# Side-chain swaps in a minibinder against a PadR family regulator

The target was a PadR family transcriptional regulator from Alphaproteobacteria.

Target sequence: MLTTNEQMVMLAISRCGRQAYGLSIQDEMKAHGHAMTLGVLYTVLARLERRQLVHHRDGDATPERGDRAKRFYALTGAGARELRGVLRILDGLRSGPYAPQGA

Starting binder: DDDDEEEIDMDELIEIIEMALSDFMGSKKVKEIVKELKAKGSIEAYEEAADKIGDEDEELYKYLKSKIEAVKQ

The two are predicted to dock like this:
């Protein structure tokens, strides 16, 4: 089962696409109203990676970033399936005539 | 969602420091630093790595120092 922090981090990774690194993941969550500290974020990422729900690659330098390579994260196939499963349950529970946000 | 208050083990601490170094330093320097940290394996080496992060993000530095102290117990 995914914790709330795990769900948020995995969603932020998905929204960042191929540019998901620690600071960009944090910025994505902040843009949606969630100010997760980097310490908490890194702890969540480490645990997701141990569970093989997320993996990383060391990015090569790009022209836009100069020669500073970063660690990029992506959901694994298992991670994407776990996240979709939770979101489907949440969407079902949130839907209906009395849903607080019209989900 | 009290992940920041859970105990972390030494392997998690290594990964967290590695992630922090990767965000704030170039990846070539990170690989060298991490290689030395793993070779030394001492908690004191990880404290030195956290100190390098301290100039970049004070809240992260405080988090790392707190977790390093918890691991020492």

All structures and binding outcomes here were computed, not measured.

## Isoleucine 16 to tyrosine, glutamate 18 to aspartate

Predicted affinity fell sharply relative to the starting parent sequence. In the binder's first helix, Ile16 had packed against target Tyr42 and Thr43, and Glu18 had paired with target Arg71. The variant could not be placed reliably. Crowding by tyrosine or aspartate's shorter reach could have been responsible.

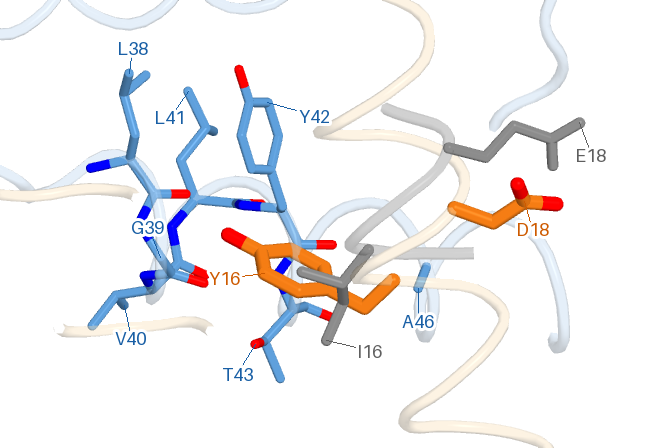
Isoleucine 16 to tyrosine and glutamate 18 to aspartate, overlaid on the parent pose near target Tyr42 and Thr43, with old side chains gray, new ones orange and target residues blue. Here and below, any dashes link polar atoms that lie close in one sampled model; some don't hold up in repeat predictions, and the text doesn't count them.

## Alanine 20 to phenylalanine, aspartate 23 to tyrosine

One would expect this variant to bind far more weakly than the parent sequence. Both original residues had touched target Tyr42, with Asp23 also hydrogen-bonding to it and contacting Gly22, Leu23 and Lys70. No dependable pose emerged; two added rings may have overfilled this spot.

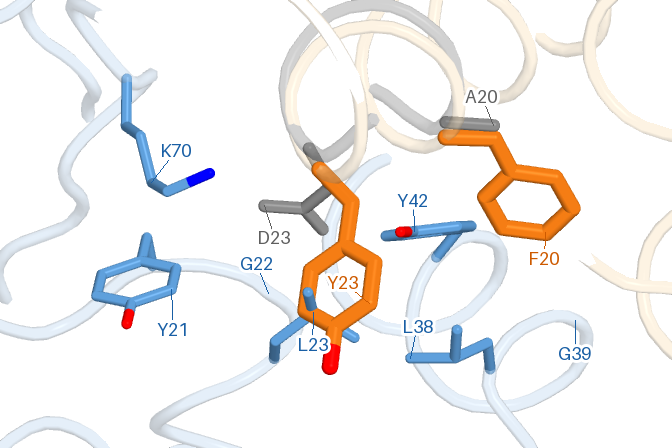
Alanine 20 to phenylalanine and aspartate 23 to tyrosine, overlaid on the parent pose by target Gly22, Leu23 and Tyr42.

## Serine 27 to glycine, aspartate 57 to glutamate

This pair was a large predicted loss for binding. Ser27, in the binder's second helix, had rested on target Ala69, while loop residue Asp57 grazed target Leu38. The variant's placement was uncertain. Those modest contacts hardly explained the drop, though glycine can destabilize helices.

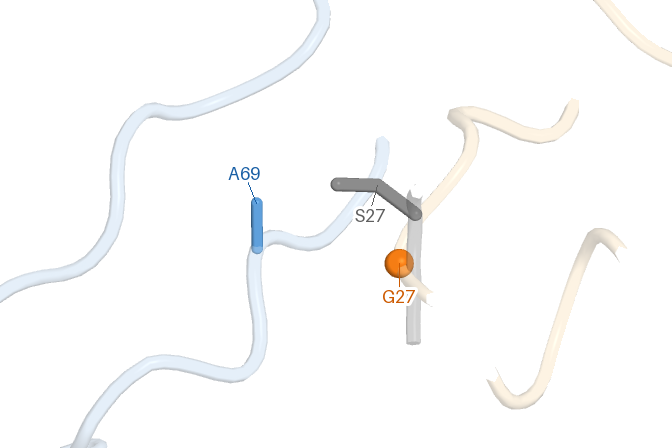
Serine 27 to glycine, overlaid on the parent pose beside target Ala69.

## Aspartate 3 to glutamate, glutamate 15 to aspartate

The binder bearing these swaps performed like the parent sequence in the model. Position 3 only brushed target Arg47 either way. Shortening residue 15 removed both a salt bridge to target Arg71 and an unfavorable approach to target Glu49, possibly offsetting effects.

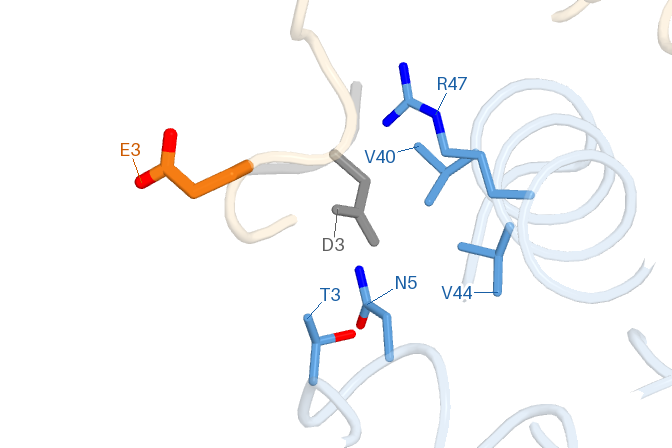
Aspartate 3 to glutamate near target Arg47.

## Aspartate 1 to glutamate, aspartate 3 to arginine

Judged against the parent sequence, these swaps conferred no real change in predicted binding. On the binder's N-terminal tail, Glu1 loosened from target Thr3. Arg3 reached that threonine and paired with target Glu6, but sat near the like-charged target Arg51.

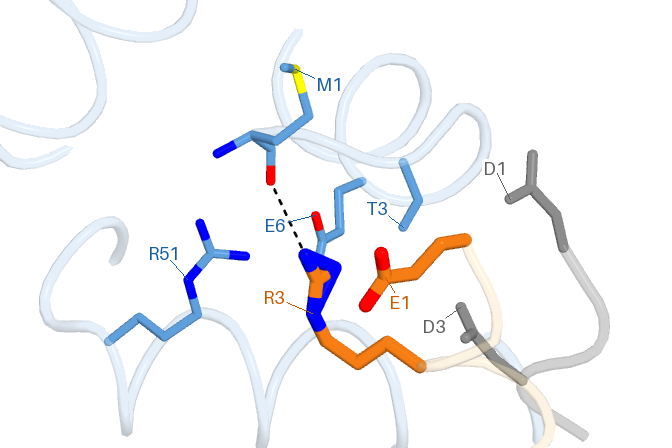
Aspartate 1 to glutamate and aspartate 3 to arginine near target Thr3, Glu6 and Arg51, with the old binder overlaid on the new pose.

## Tyrosine 63 to alanine

This variant's predicted binding fell far below that of the parent sequence. Tyr63, in the binder's fourth helix, had covered target Gly39 and hydrogen-bonded to Thr43. Alanine yielded no credible pose. Glycine leaves a helix surface exposed, and a methyl group was probably too small to cover it.

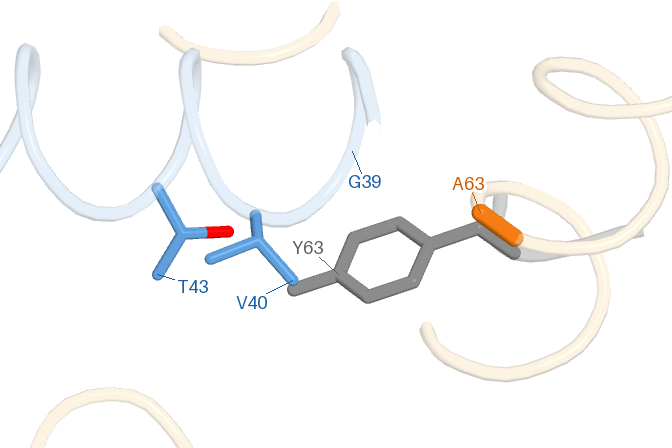
Tyrosine 63 to alanine, overlaid on the parent pose by target Gly39 and Thr43.

## Glutamate 12 to aspartate, phenylalanine 24 to alanine

Computed affinity decreased steeply relative to the parent sequence. Binder Glu12 had bridged target Arg47 and Arg50, whereas aspartate reached only Arg50. Ala24 gave up the ring's packing on target Leu38, and neighboring Asp23 lost packing on target Gly22 and Leu23. Either swap could have done the damage.

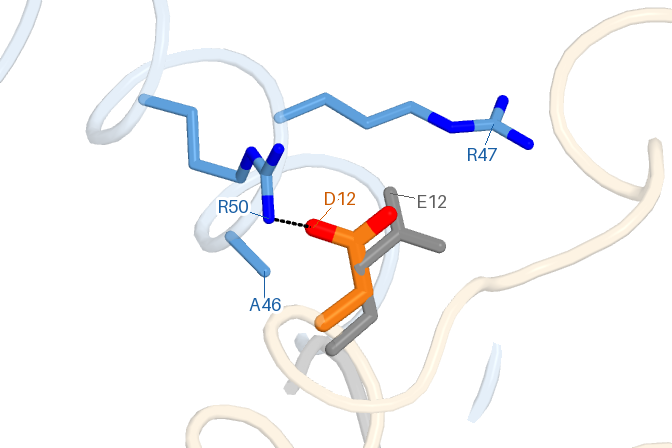
Glutamate 12 to aspartate beside target Arg47 and Arg50.

## Methionine 19 to isoleucine, tyrosine 63 to phenylalanine

One would expect this variant to bind more tightly, and it became the parent sequence. Ile19 kept methionine's packing on target Tyr42, Leu45 and Ala46 but no longer reached Tyr73. Phe63 still covered target Gly39, without the hydrogen bond to Thr43. A compact, less flexible side chain at 19 may have fitted better, but neither swap could be credited alone.

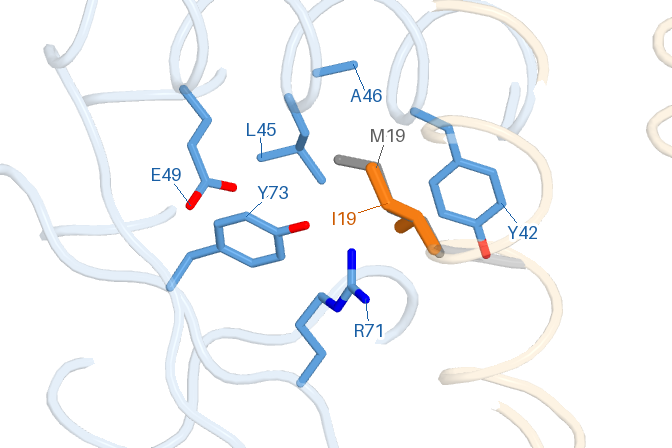
Methionine 19 to isoleucine among target Tyr42, Leu45, Ala46 and Tyr73.

## Glutamate 18 to tyrosine

This swap was binding-neutral in the model, so it was dropped. The binder's salt bridge to target Arg71 gave way to ring packing on the same residue. Arginine can partner with acids or aromatic faces, and either apparently served.

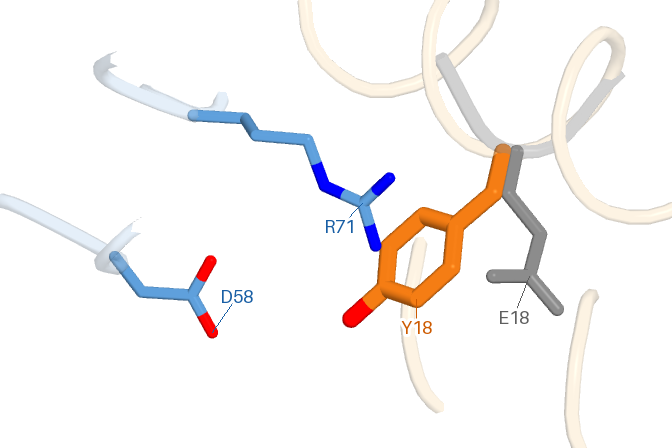
Glutamate 18 to tyrosine beside target Arg71.

## Leucine 60 to phenylalanine, phenylalanine 63 to tyrosine

The binder bearing both was predicted to perform like the parent sequence. Phe60 kept leucine's contacts with target Leu38 and Tyr42 and added Gly39, while Tyr63 restored the hydrogen bond to target Thr43. The extra contacts brought no evident benefit, and neither swap was kept.

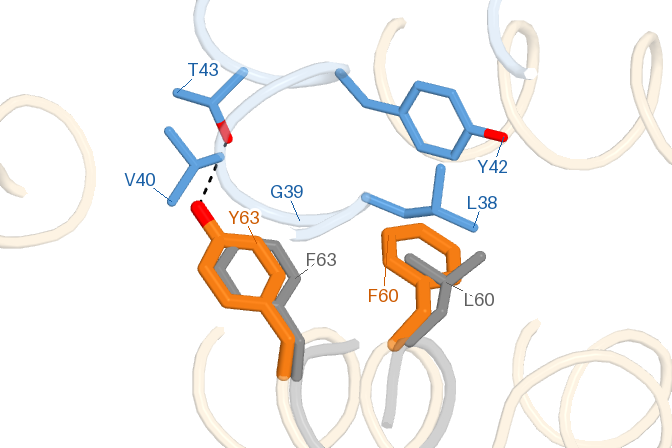
Leucine 60 to phenylalanine and phenylalanine 63 to tyrosine by target Leu38, Gly39, Tyr42 and Thr43.

## Serine 27 to lysine

Judged against the parent sequence, this swap improved predicted binding and was carried forward. Ser27 had touched target Asp58 and Ala69, sharing a backbone hydrogen bond with the latter. Lysine packed only on Asp58. Charge attraction plausibly helped, although this pose showed no salt bridge.

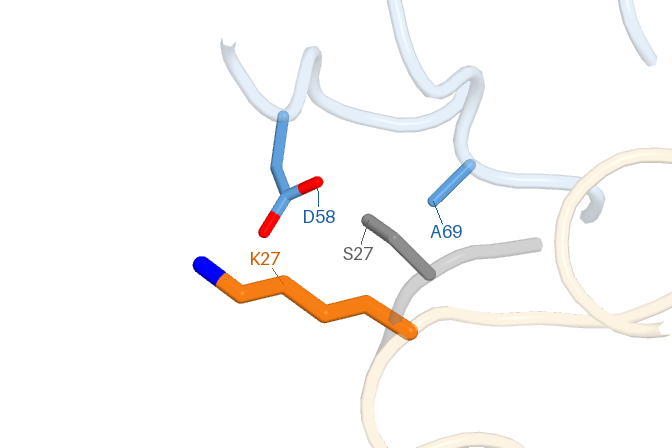
Serine 27 to lysine near target Asp58 and Ala69.

## Glycine 26 to proline, glutamate 36 to asparagine

This variant's predicted binding paralleled that of the parent sequence. Binder loop residue Gly26 had skimmed target Asp67, Arg68 and Ala69; proline skimmed only Ala69. Position 36 made no consistent contact either way. Binder Lys27 now formed a salt bridge with target Asp58, without a net gain.

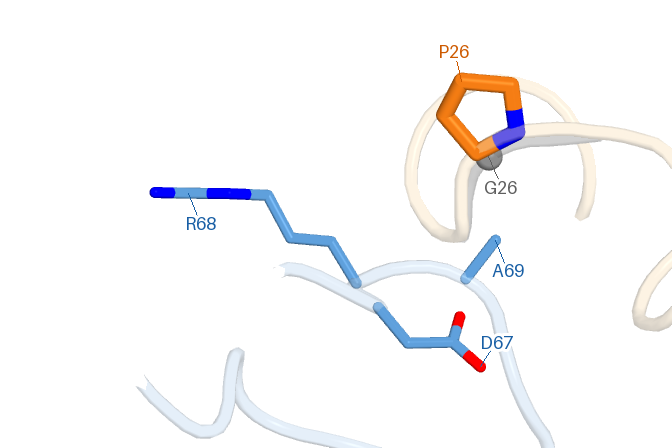
Glycine 26 to proline beside target Asp67, Arg68 and Ala69.

## Aspartate 4 to proline, glycine 26 to proline

Computed affinity roughly matched the parent sequence's. Asp4 had lacked a stable partner, whereas Pro4 settled on target Val40 and Thr43. Binder Asp1 left target Thr3, and Asp2 moved there, close to the like-charged target Glu6. Pro26 just grazed target Asp67.

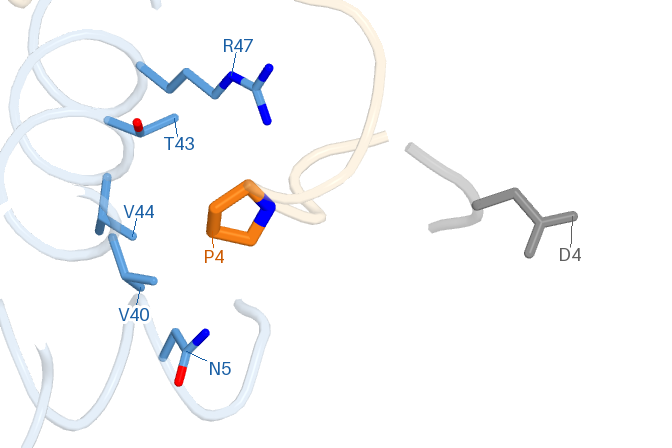
Aspartate 4 to proline near target Val40 and Thr43, with the old binder overlaid on the new pose.

## Glycine 26 to proline

One would expect this swap alone to bind about as tightly as the parent sequence. Proline firmed up glycine's glancing contact with target Asp67. Binder Met25 gained a backbone hydrogen bond to target Ala69, while Asp23 lost one to target Gly22, perhaps an even trade.

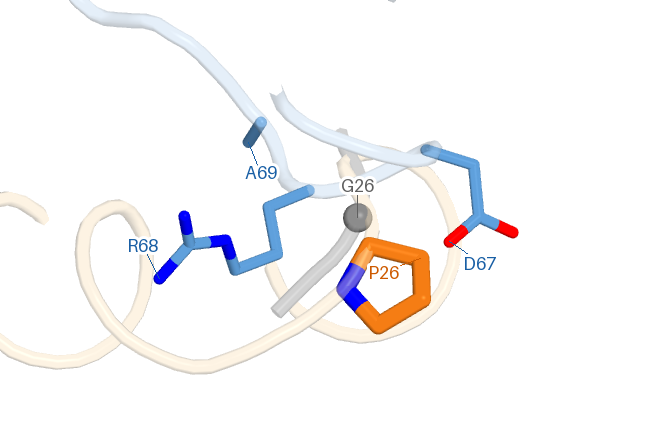
Glycine 26 to proline against target Asp67, Arg68 and Ala69.

## Isoleucine 19 to phenylalanine

This swap was a predicted loss for binding. The ring kept isoleucine's contacts with target Tyr42, Leu45, Ala46 and Arg71 and added Tyr73, but binder Phe24 came off target Leu38. The rigid bulk may have nudged the first helix out of position.

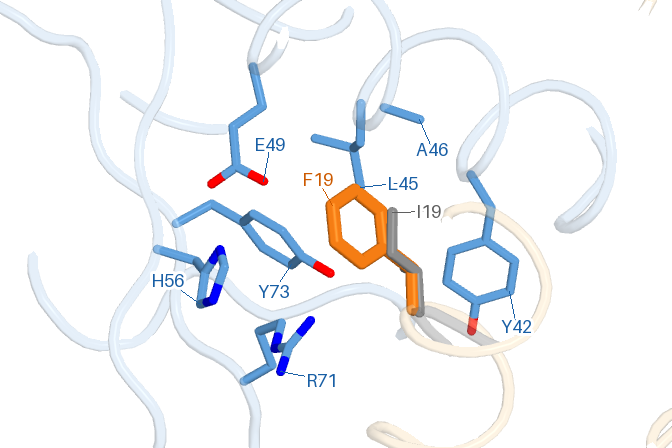
Isoleucine 19 to phenylalanine among target Tyr42, Leu45, Ala46, Arg71 and Tyr73.

## Isoleucine 16 to valine

The binder bearing valine performed like the parent sequence in the model. It still packed on target Tyr42 and Thr43, suggesting that a smaller branched side chain sufficed.

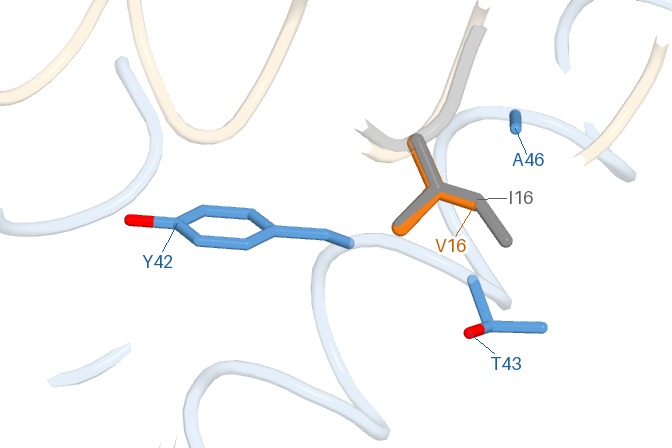
Isoleucine 16 to valine against target Tyr42 and Thr43.

## Aspartate 4 to proline

Judged against the parent sequence, this swap left predicted binding about the same. Proline gained packing on target Thr43, which aspartate had lacked, while binder Asp1 lost target Thr3. Again, rearranging the tail made little difference.

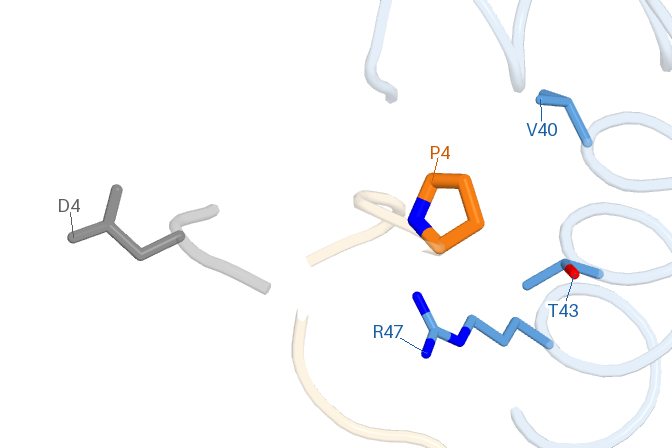
Aspartate 4 to proline near target Val40, Thr43 and Arg47, with the old binder overlaid on the new pose.

## The final design and the target's preferences

The best design carried methionine 19 to isoleucine, serine 27 to lysine and tyrosine 63 to phenylalanine. It had a confidently modelled interface and was predicted to bind far better than the start.

Final binder: DDDDEEEIDMDELIEIIEIALSDFMGKKKVKEIVKELKAKGSIEAYEEAADKIGDEDEELYKFLKSKIEAVKQ

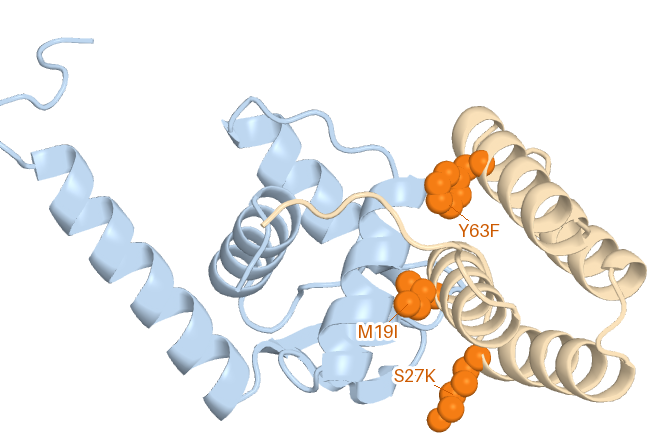
The whole final complex, with the target pale blue, the binder pale orange and side chains differing from the start as orange spheres.

The predictions favored hydrophobic cover over the target helix spanning Leu38 to Ala46. On the binder, that meant isoleucine or valine at 16, isoleucine rather than phenylalanine at 19, leucine or possibly phenylalanine at 60, and an aromatic ring at 63, with its hydroxyl dispensable.

Around that core, they favored lysine at 27 facing target Asp58, and accepted glutamate or tyrosine at 18 beside target Arg71. Binder Ala20 and Asp23 on target Tyr42, Phe24 on target Leu38, and Glu12 by target Arg47 and Arg50 looked worth preserving, though each was changed only in a paired swap.

The clearest things to avoid were alanine at 63 and phenylalanine at 19, with paired swaps also cautioning against rings at 16, 20 and 23 and glycine at 27. Extra contacts from the tail or position 26 earned no predicted gain.